A nanobody against a pyridoxal phosphate-dependent enzyme from Staphylococcaceae

How can a binder cover an oily surface without stranding the charges beside it? This site on a pyridoxal phosphate-dependent enzyme from Staphylococcaceae poses that problem, since its strands carry aromatic and aliphatic side chains among many acidic ones. Every structure and outcome here is computed, and none is confirmed by experiment.

The target sequence, possibly one domain of the enzyme: MNRYITRGIANNLPNILQHQLWQLVSEREQEQTKDNTLVDYFHIFQFNTHRNQLYIKHKQERPAYVKTQKANINQPININKVYIIREDDVDLSYYIMLLPNEY

The starting nanobody: QVQLVESGGGLVQAGGSLRLSCAASGFTFSISTRRWYRQAPGKEREWVAAILNFADQGYYADSVKGRFTISRDNAKNTVYLQMNSLKPEDTAVYYCNVLRFLRGPGREDYWGQGTQVTVSA

Predicted complex (target, then binder):
Amino acid sequence: MNRYITRGIANNLPNILQHQLWQLVSEREQEQTKDNTLVDYFHIFQFNTHRNQLYIKHKQERPAYVKTQKANINQPININKVYIIREDDVDLSYYIMLLPNEY
Amino acid sequence: QVQLVESGGGLVQAGGSLRLSCAASGFTFSISTRRWYRQAPGKEREWVAAILNFADQGYYADSVKGRFTISRDNAKNTVYLQMNSLKPEDTAVYYCNVLRFLRGPGREDYWGQGTQVTVSA
Repeated sequence: MNRYITRGIANNLPNILQHQLWQLVSEREQEQTKDNTLVDYFHIFQFNTHRNQLYIKHKQERPAYVKTQKANINQPININKVYIIREDDVDLSYYIMLLPNEY
Repeated sequence: QVQLVESGGGLVQAGGSLRLSCAASGFTFSISTRRWYRQAPGKEREWVAAILNFADQGYYADSVKGRFTISRDNAKNTVYLQMNSLKPEDTAVYYCNVLRFLRGPGREDYWGQGTQVTVSA
């Protein structure tokens, strides 16, 4: 399954964070499969700093899901939200990581 | 809102070429998948090709690989299907489609009215 990123992601999101977001999607999809939960194809990631630590809030809307964890880096980033969308069809499956203004 | 209009169909001899166009309106530069399907009389509609509107890579059904090429022009909001080495079995109504992603498990499909391609022996 192909993983695409937009130019905005490539230019603005550090690779360590990109890898972490991909891991979070994989973990969530495994949980959804185990629990026989409907797969939400739309992942929302919000970045917040608290006491000089970068945190990632991973959200899905239907069904509602929220998980917050520490980012694998502490350097400042100029992005506050990222989307990962999955397309899953019989003949074509892929993911795309993008900024909200690229949606 | 979304409208898709196919053009470029017609009658062509086996071995010939046609270029189909699908112009879209009411839809602006979002993450979407643009697709071609075809339906021969008495058969189910089958997928032919797809292109992501954010990438140049085309995807093809095995029956058309090497003969058909999908491409896009986002400035014109148009996708193309270049069909070479046409065979009588390519005779069908060709439909273009756009798939939009919704939040949650839902998605929306939009379809054009189709354009006839007839390939004579």

Residues are numbered sequentially along each chain, not by an antibody scheme. Every swap is in the binder, and each variant is compared with the reference, the best design so far.

Is binding lost with F54A and G104S? In CDR2, F54 packs against the target's Y4, Y94 and I96, while in CDR3 the backbone of G104 hydrogen-bonds to the target's D40. Yes, predicted binding declines. No reliable bound arrangement emerges. Alanine removes a ring and serine restricts a flexible backbone, so either could be responsible.

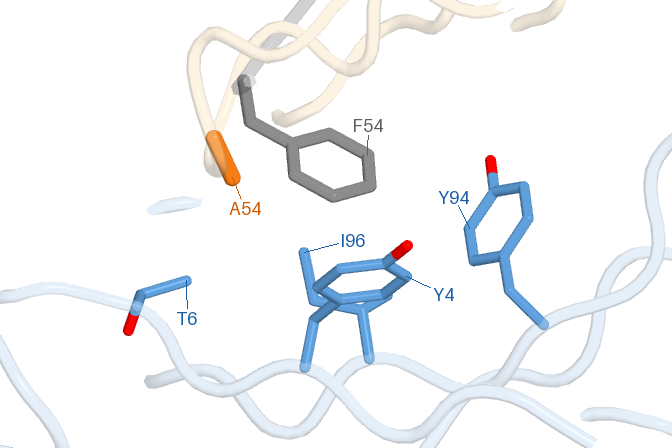
F54A beside the target's Y4, T6, Y94 and I96, with the old side chain gray, the new one orange and target residues blue. Here and below, any dashes link polar atoms that lie close in one sampled model; the text goes by what most predictions agree on, which may be fewer bonds.

Is F54L, at that same ring against the target's Y4, Y94 and I96, expected to increase affinity? No, a decrease is expected. The binder's placement becomes uncertain. Leucine is also oily, so the patch probably needs phenylalanine's broad, flat shape.

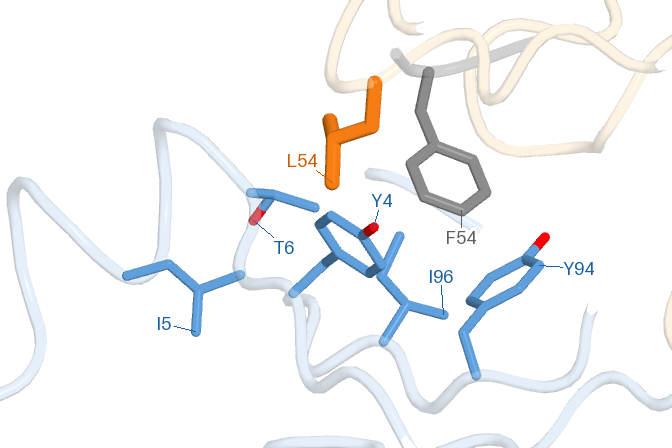
F54L near the target's Y4, T6, Y94 and I96.

Determine whether binding rises after I31L and L52F. I31 in CDR1 rests on the target's L98, and L52 in CDR2 on its Y4 and Y94. Predicted binding falls, and the complex is left unresolved. Altered branching or added bulk may spoil the fit, but the pair cannot be separated.

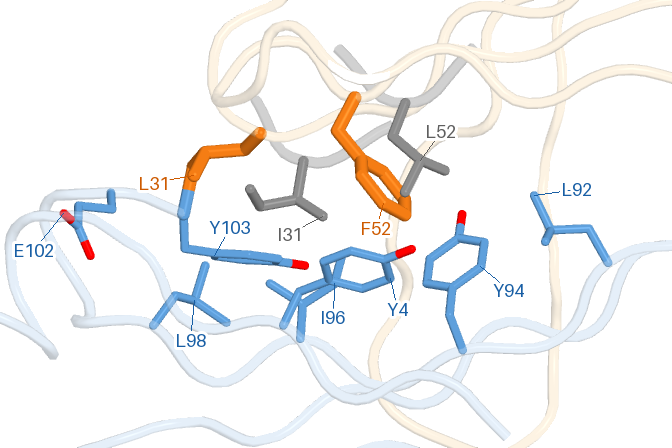
I31L and L52F near the target's Y4, Y94, I96 and L98.

Is binding lost with T33I, where a CDR1 threonine hydrogen-bonds to the target's Y94? Yes, modelled binding declines, with no dependable docking. Isoleucine lacks the hydroxyl and is larger, and either difference might matter.

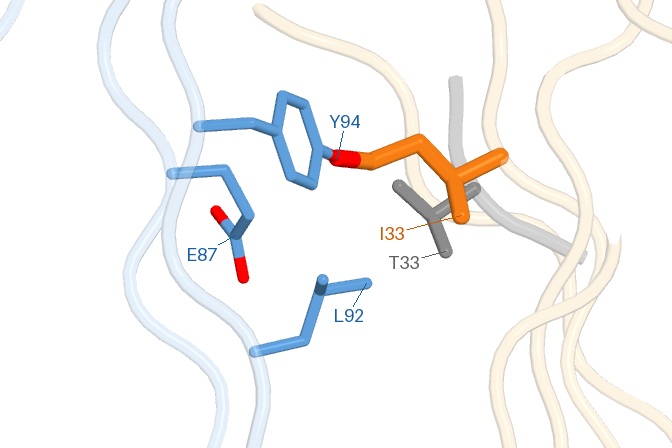
T33I near the target's E87, L92 and Y94.

Is L102I, at a CDR3 residue that only grazes the target's F42, expected to increase affinity? No, essentially no change is expected, and the swap is not kept. Isoleucine brushes the target's F42 and Y103, probably too lightly for its shape to matter.

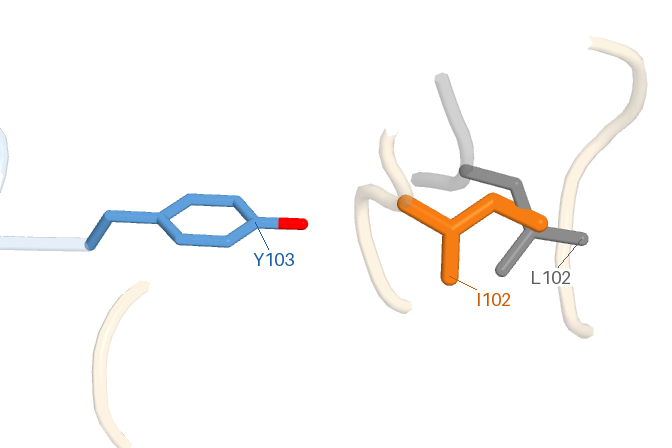
L102I near the target's Y103.

Determine whether binding rises after L52W, which replaces the leucine lying against the target's Y4 and Y94. It falls in the prediction, and no trustworthy complex forms. Tryptophan may be too large for the space by those tyrosines.

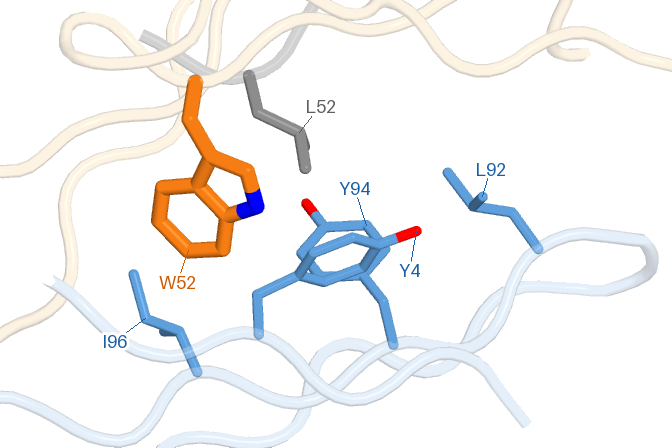
L52W near the target's Y4, L92, Y94 and I96.

Is binding lost with L52Y and F54I? Both original residues meet the target's Y4 and Y94, and F54 also reaches its I96. Yes, computed binding declines, and the docking is again doubtful. Moving the ring from one position to the other apparently fails to reproduce the fit, though neither swap is isolated.

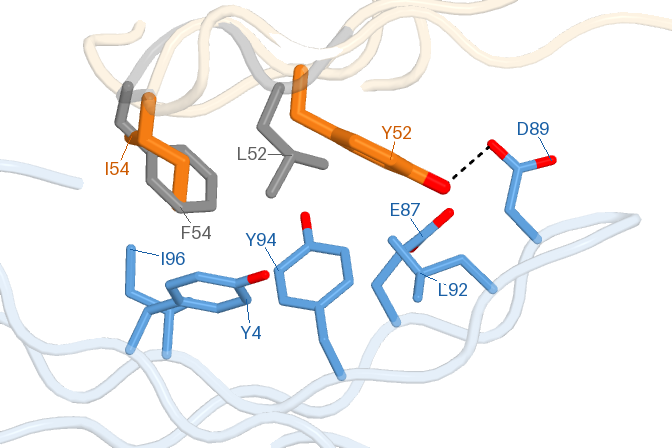
L52Y and F54I near the target's Y4, L92, Y94 and I96.

Are T33W and F54V together expected to increase affinity? T33 hydrogen-bonds to the target's Y94, and F54 covers its Y4, Y94 and I96. No, a decrease is expected, so the starting design remains the reference. Without a credible arrangement to inspect, crowding at 33 and a gap at 54 are both possible causes.

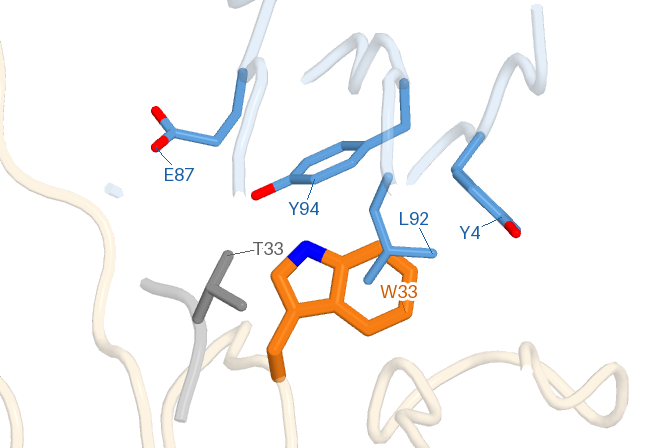
T33W near the target's Y4, E87, L92 and Y94.

Determine whether binding rises after S30R and F101P. S30 in CDR1 skims the target's Y103. F101 in CDR3 lies against the target's I85 and E87, and its backbone hydrogen-bonds to that same Y103. Yes, predicted binding rises greatly, and this variant becomes the reference.

R30 now packs against the target's E102, while P101 retains the I85 contact and the backbone bond. The binder's I31, L52 and A55 gain packing on the target's I96, L92 and Y4, respectively. The binder also gives up hydrogen bonds from T33 and Y59 and the salt bridge from R35 to the target's E87. Arginine may suit the acidic surroundings and proline may brace the loop, but the credit belongs to the pair.

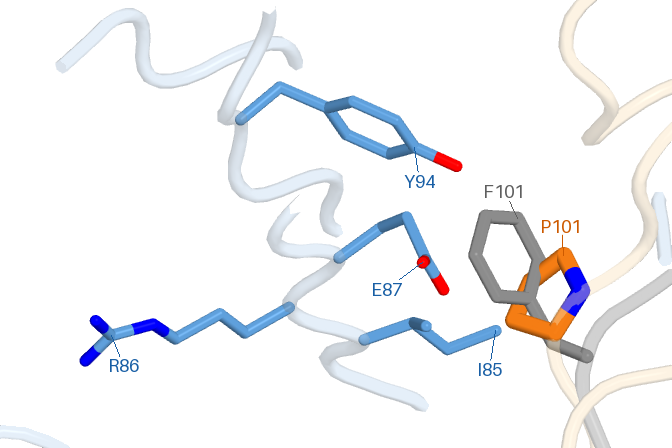
F101P near the target's I85, R86, E87 and Y94.

Is binding lost with R30K and F54V? R30 leans on the target's E102, and F54 still spans its Y4, Y94 and I96. Yes, predicted binding declines steeply. K30 keeps the E102 contact and adds a hydrogen bond to the backbone of the target's N101, but V54 merely brushes I96. The binder's T33 and Y59 regain their hydrogen bonds, while L52 leaves the target's L92. The missing ring is the likelier cause, given F54L, although lysine may contribute.

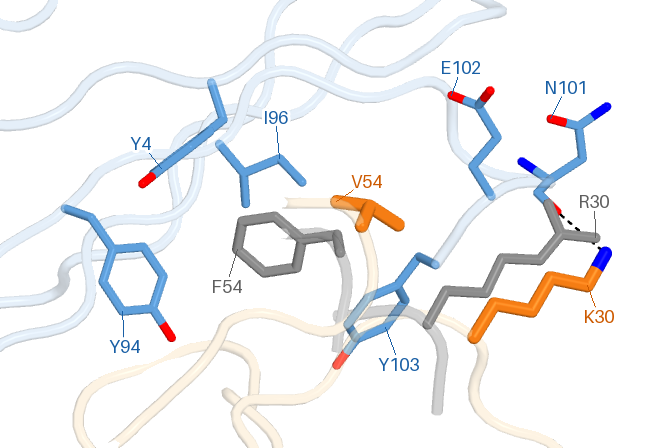
R30K and F54V near the target's Y4, Y94, I96, N101 and E102.

Is S32A, at a CDR1 position with no lasting target contact, expected to increase affinity? No, little change is expected, and the reference stands. Alanine makes no steady contact either, which probably explains the indifference. The binder's R30 gains a hydrogen bond to the backbone of the target's N101, to no evident benefit.

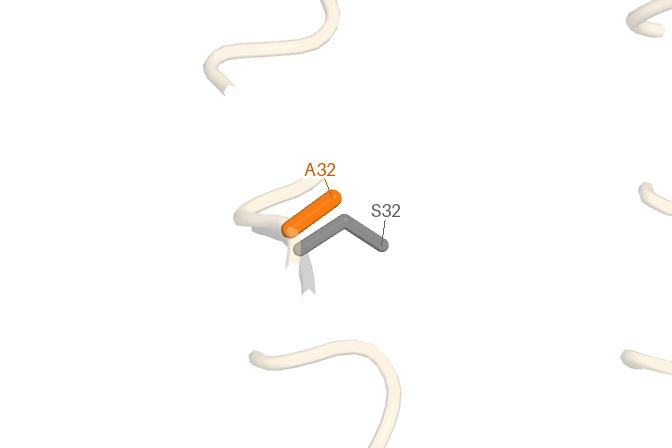
S32A, with no target residue close enough to be drawn.

Determine whether binding rises after P105G, where a CDR3 proline sits against the target's L38 and R62. Yes, modelled binding rises, and this variant is the new reference, carrying S30R and F101P with it. The backbone of G105 takes over the hydrogen bond to the target's D40, while that of G104 switches to the target's R62. Glycine has the amide hydrogen and flexibility that proline lacks, which plausibly lets the loop engage both partners.

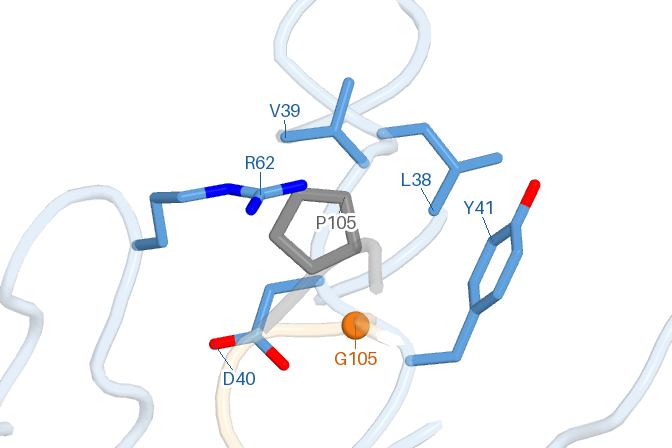
P105G near the target's L38, D40, Y41 and R62.

Is binding lost with G104K, at the glycine now bonded through its backbone to the target's R62? Yes, computed binding declines. Lysine only grazes the target's E61 and R62, and the binder's G105 loses its bond to D40. A new hydrogen bond from the binder's R100 to the target's Y103 does not compensate. The turn probably needs a backbone shape that glycine adopts most easily.

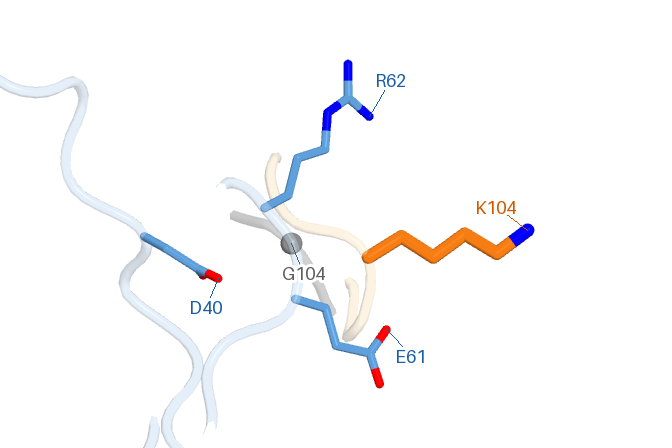
G104K near the target's D40, E61 and R62.

Are R30Y and G104K together expected to increase affinity? R30 rests on the target's E102, and G104 bonds to its R62. No, a decrease is expected. Y30 makes only glancing contact with the target's T6 and E102. K104 forms a salt bridge with the target's E61, yet G105 again loses its bond to D40. Since G104K is unfavorable alone, the effect of tyrosine remains unclear.

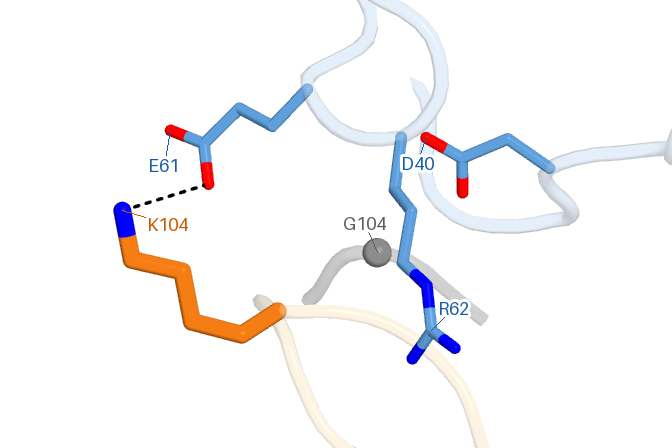
G104K near the target's D40, E61 and R62.

Determine whether binding rises after F54Y, which adds a hydroxyl to the ring covering the target's Y4, Y94 and I96. No, predicted binding falls sharply. Y54 packs against the target's T6 and I96 and loses its packing on both tyrosines. New hydrogen bonds involving the backbones of the binder's R30 and G106 do not offset this. The hydroxyl probably fits poorly in the original seat and displaces the ring.

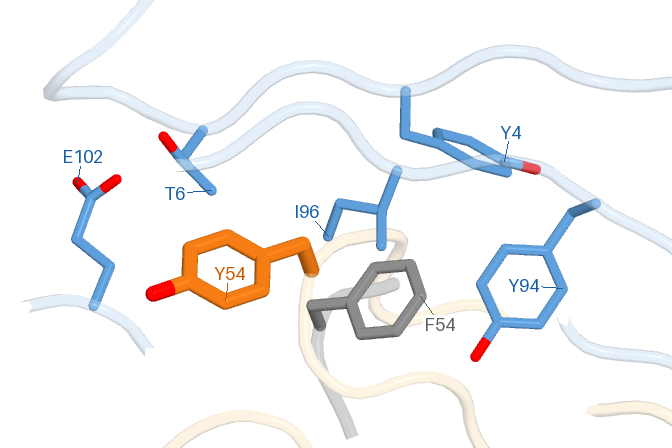
F54Y near the target's Y4, T6, Y94 and I96.

Is binding lost with L99P, where a CDR3 leucine lightly touches the target's E87 and D89? Yes, modelled binding declines. Proline just brushes E87. The binder's T33 and R35 gain contacts, including a salt bridge from R35 to E87, but I31 leaves the target's Y103 and R107 loses its bond to the backbone of the target's D88. Proline may distort the base of the loop, though the mixed contacts do not settle the cause.

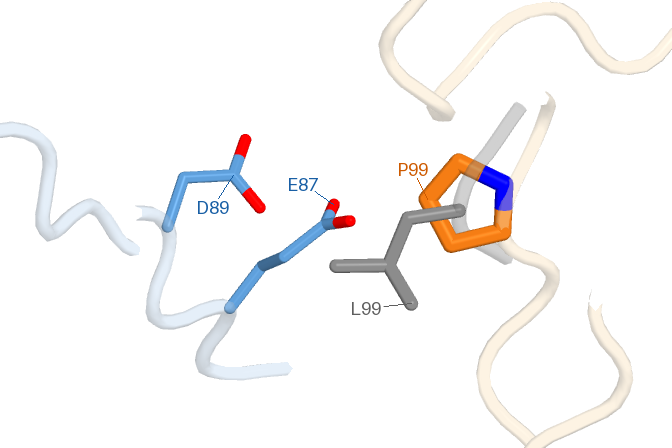
L99P near the target's E87 and D89.

The best design overall carries S30R, F101P and P105G. It is predicted to bind far better than the start, with a confidently modelled interface.

Its sequence: QVQLVESGGGLVQAGGSLRLSCAASGFTFRISTRRWYRQAPGKEREWVAAILNFADQGYYADSVKGRFTISRDNAKNTVYLQMNSLKPEDTAVYYCNVLRPLRGGGREDYWGQGTQVTVSA

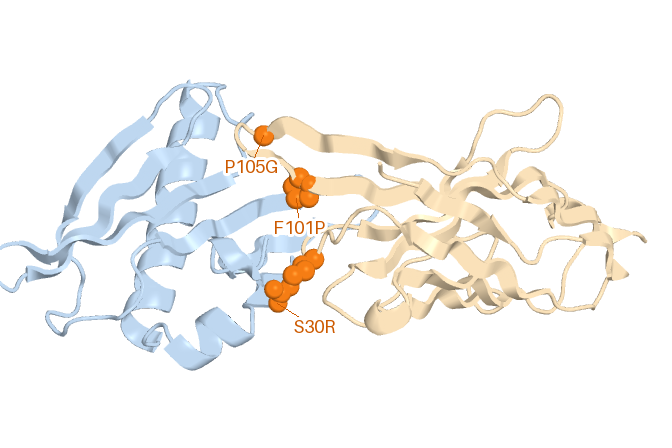
The whole final complex, with the target pale blue, the binder pale orange and side chains that differ from the start shown as orange spheres.

What does this target want from a binder? The predictions favor phenylalanine at 54 and leucine at 52 over the target's Y4 and Y94, with I31 covering its I96, L98 and Y103. They favor arginine at 30 together with proline at 101, and glycines at 104 and 105 whose backbones can reach the target's R62 and D40. Around this core, the binder's R35, R103 and R107 pair with the target's D89, E61 and E87, although no variant tests those arginines. Positions 32 and 102 tolerate the modest swaps tried.

The predictions argue against smaller side chains or a hydroxyl at 54, rings at 52, larger hydrophobic residues at 33, lysine at 104 and proline at 99. An extra hydrogen bond or salt bridge does not appear to repay disturbed packing or a disrupted loop.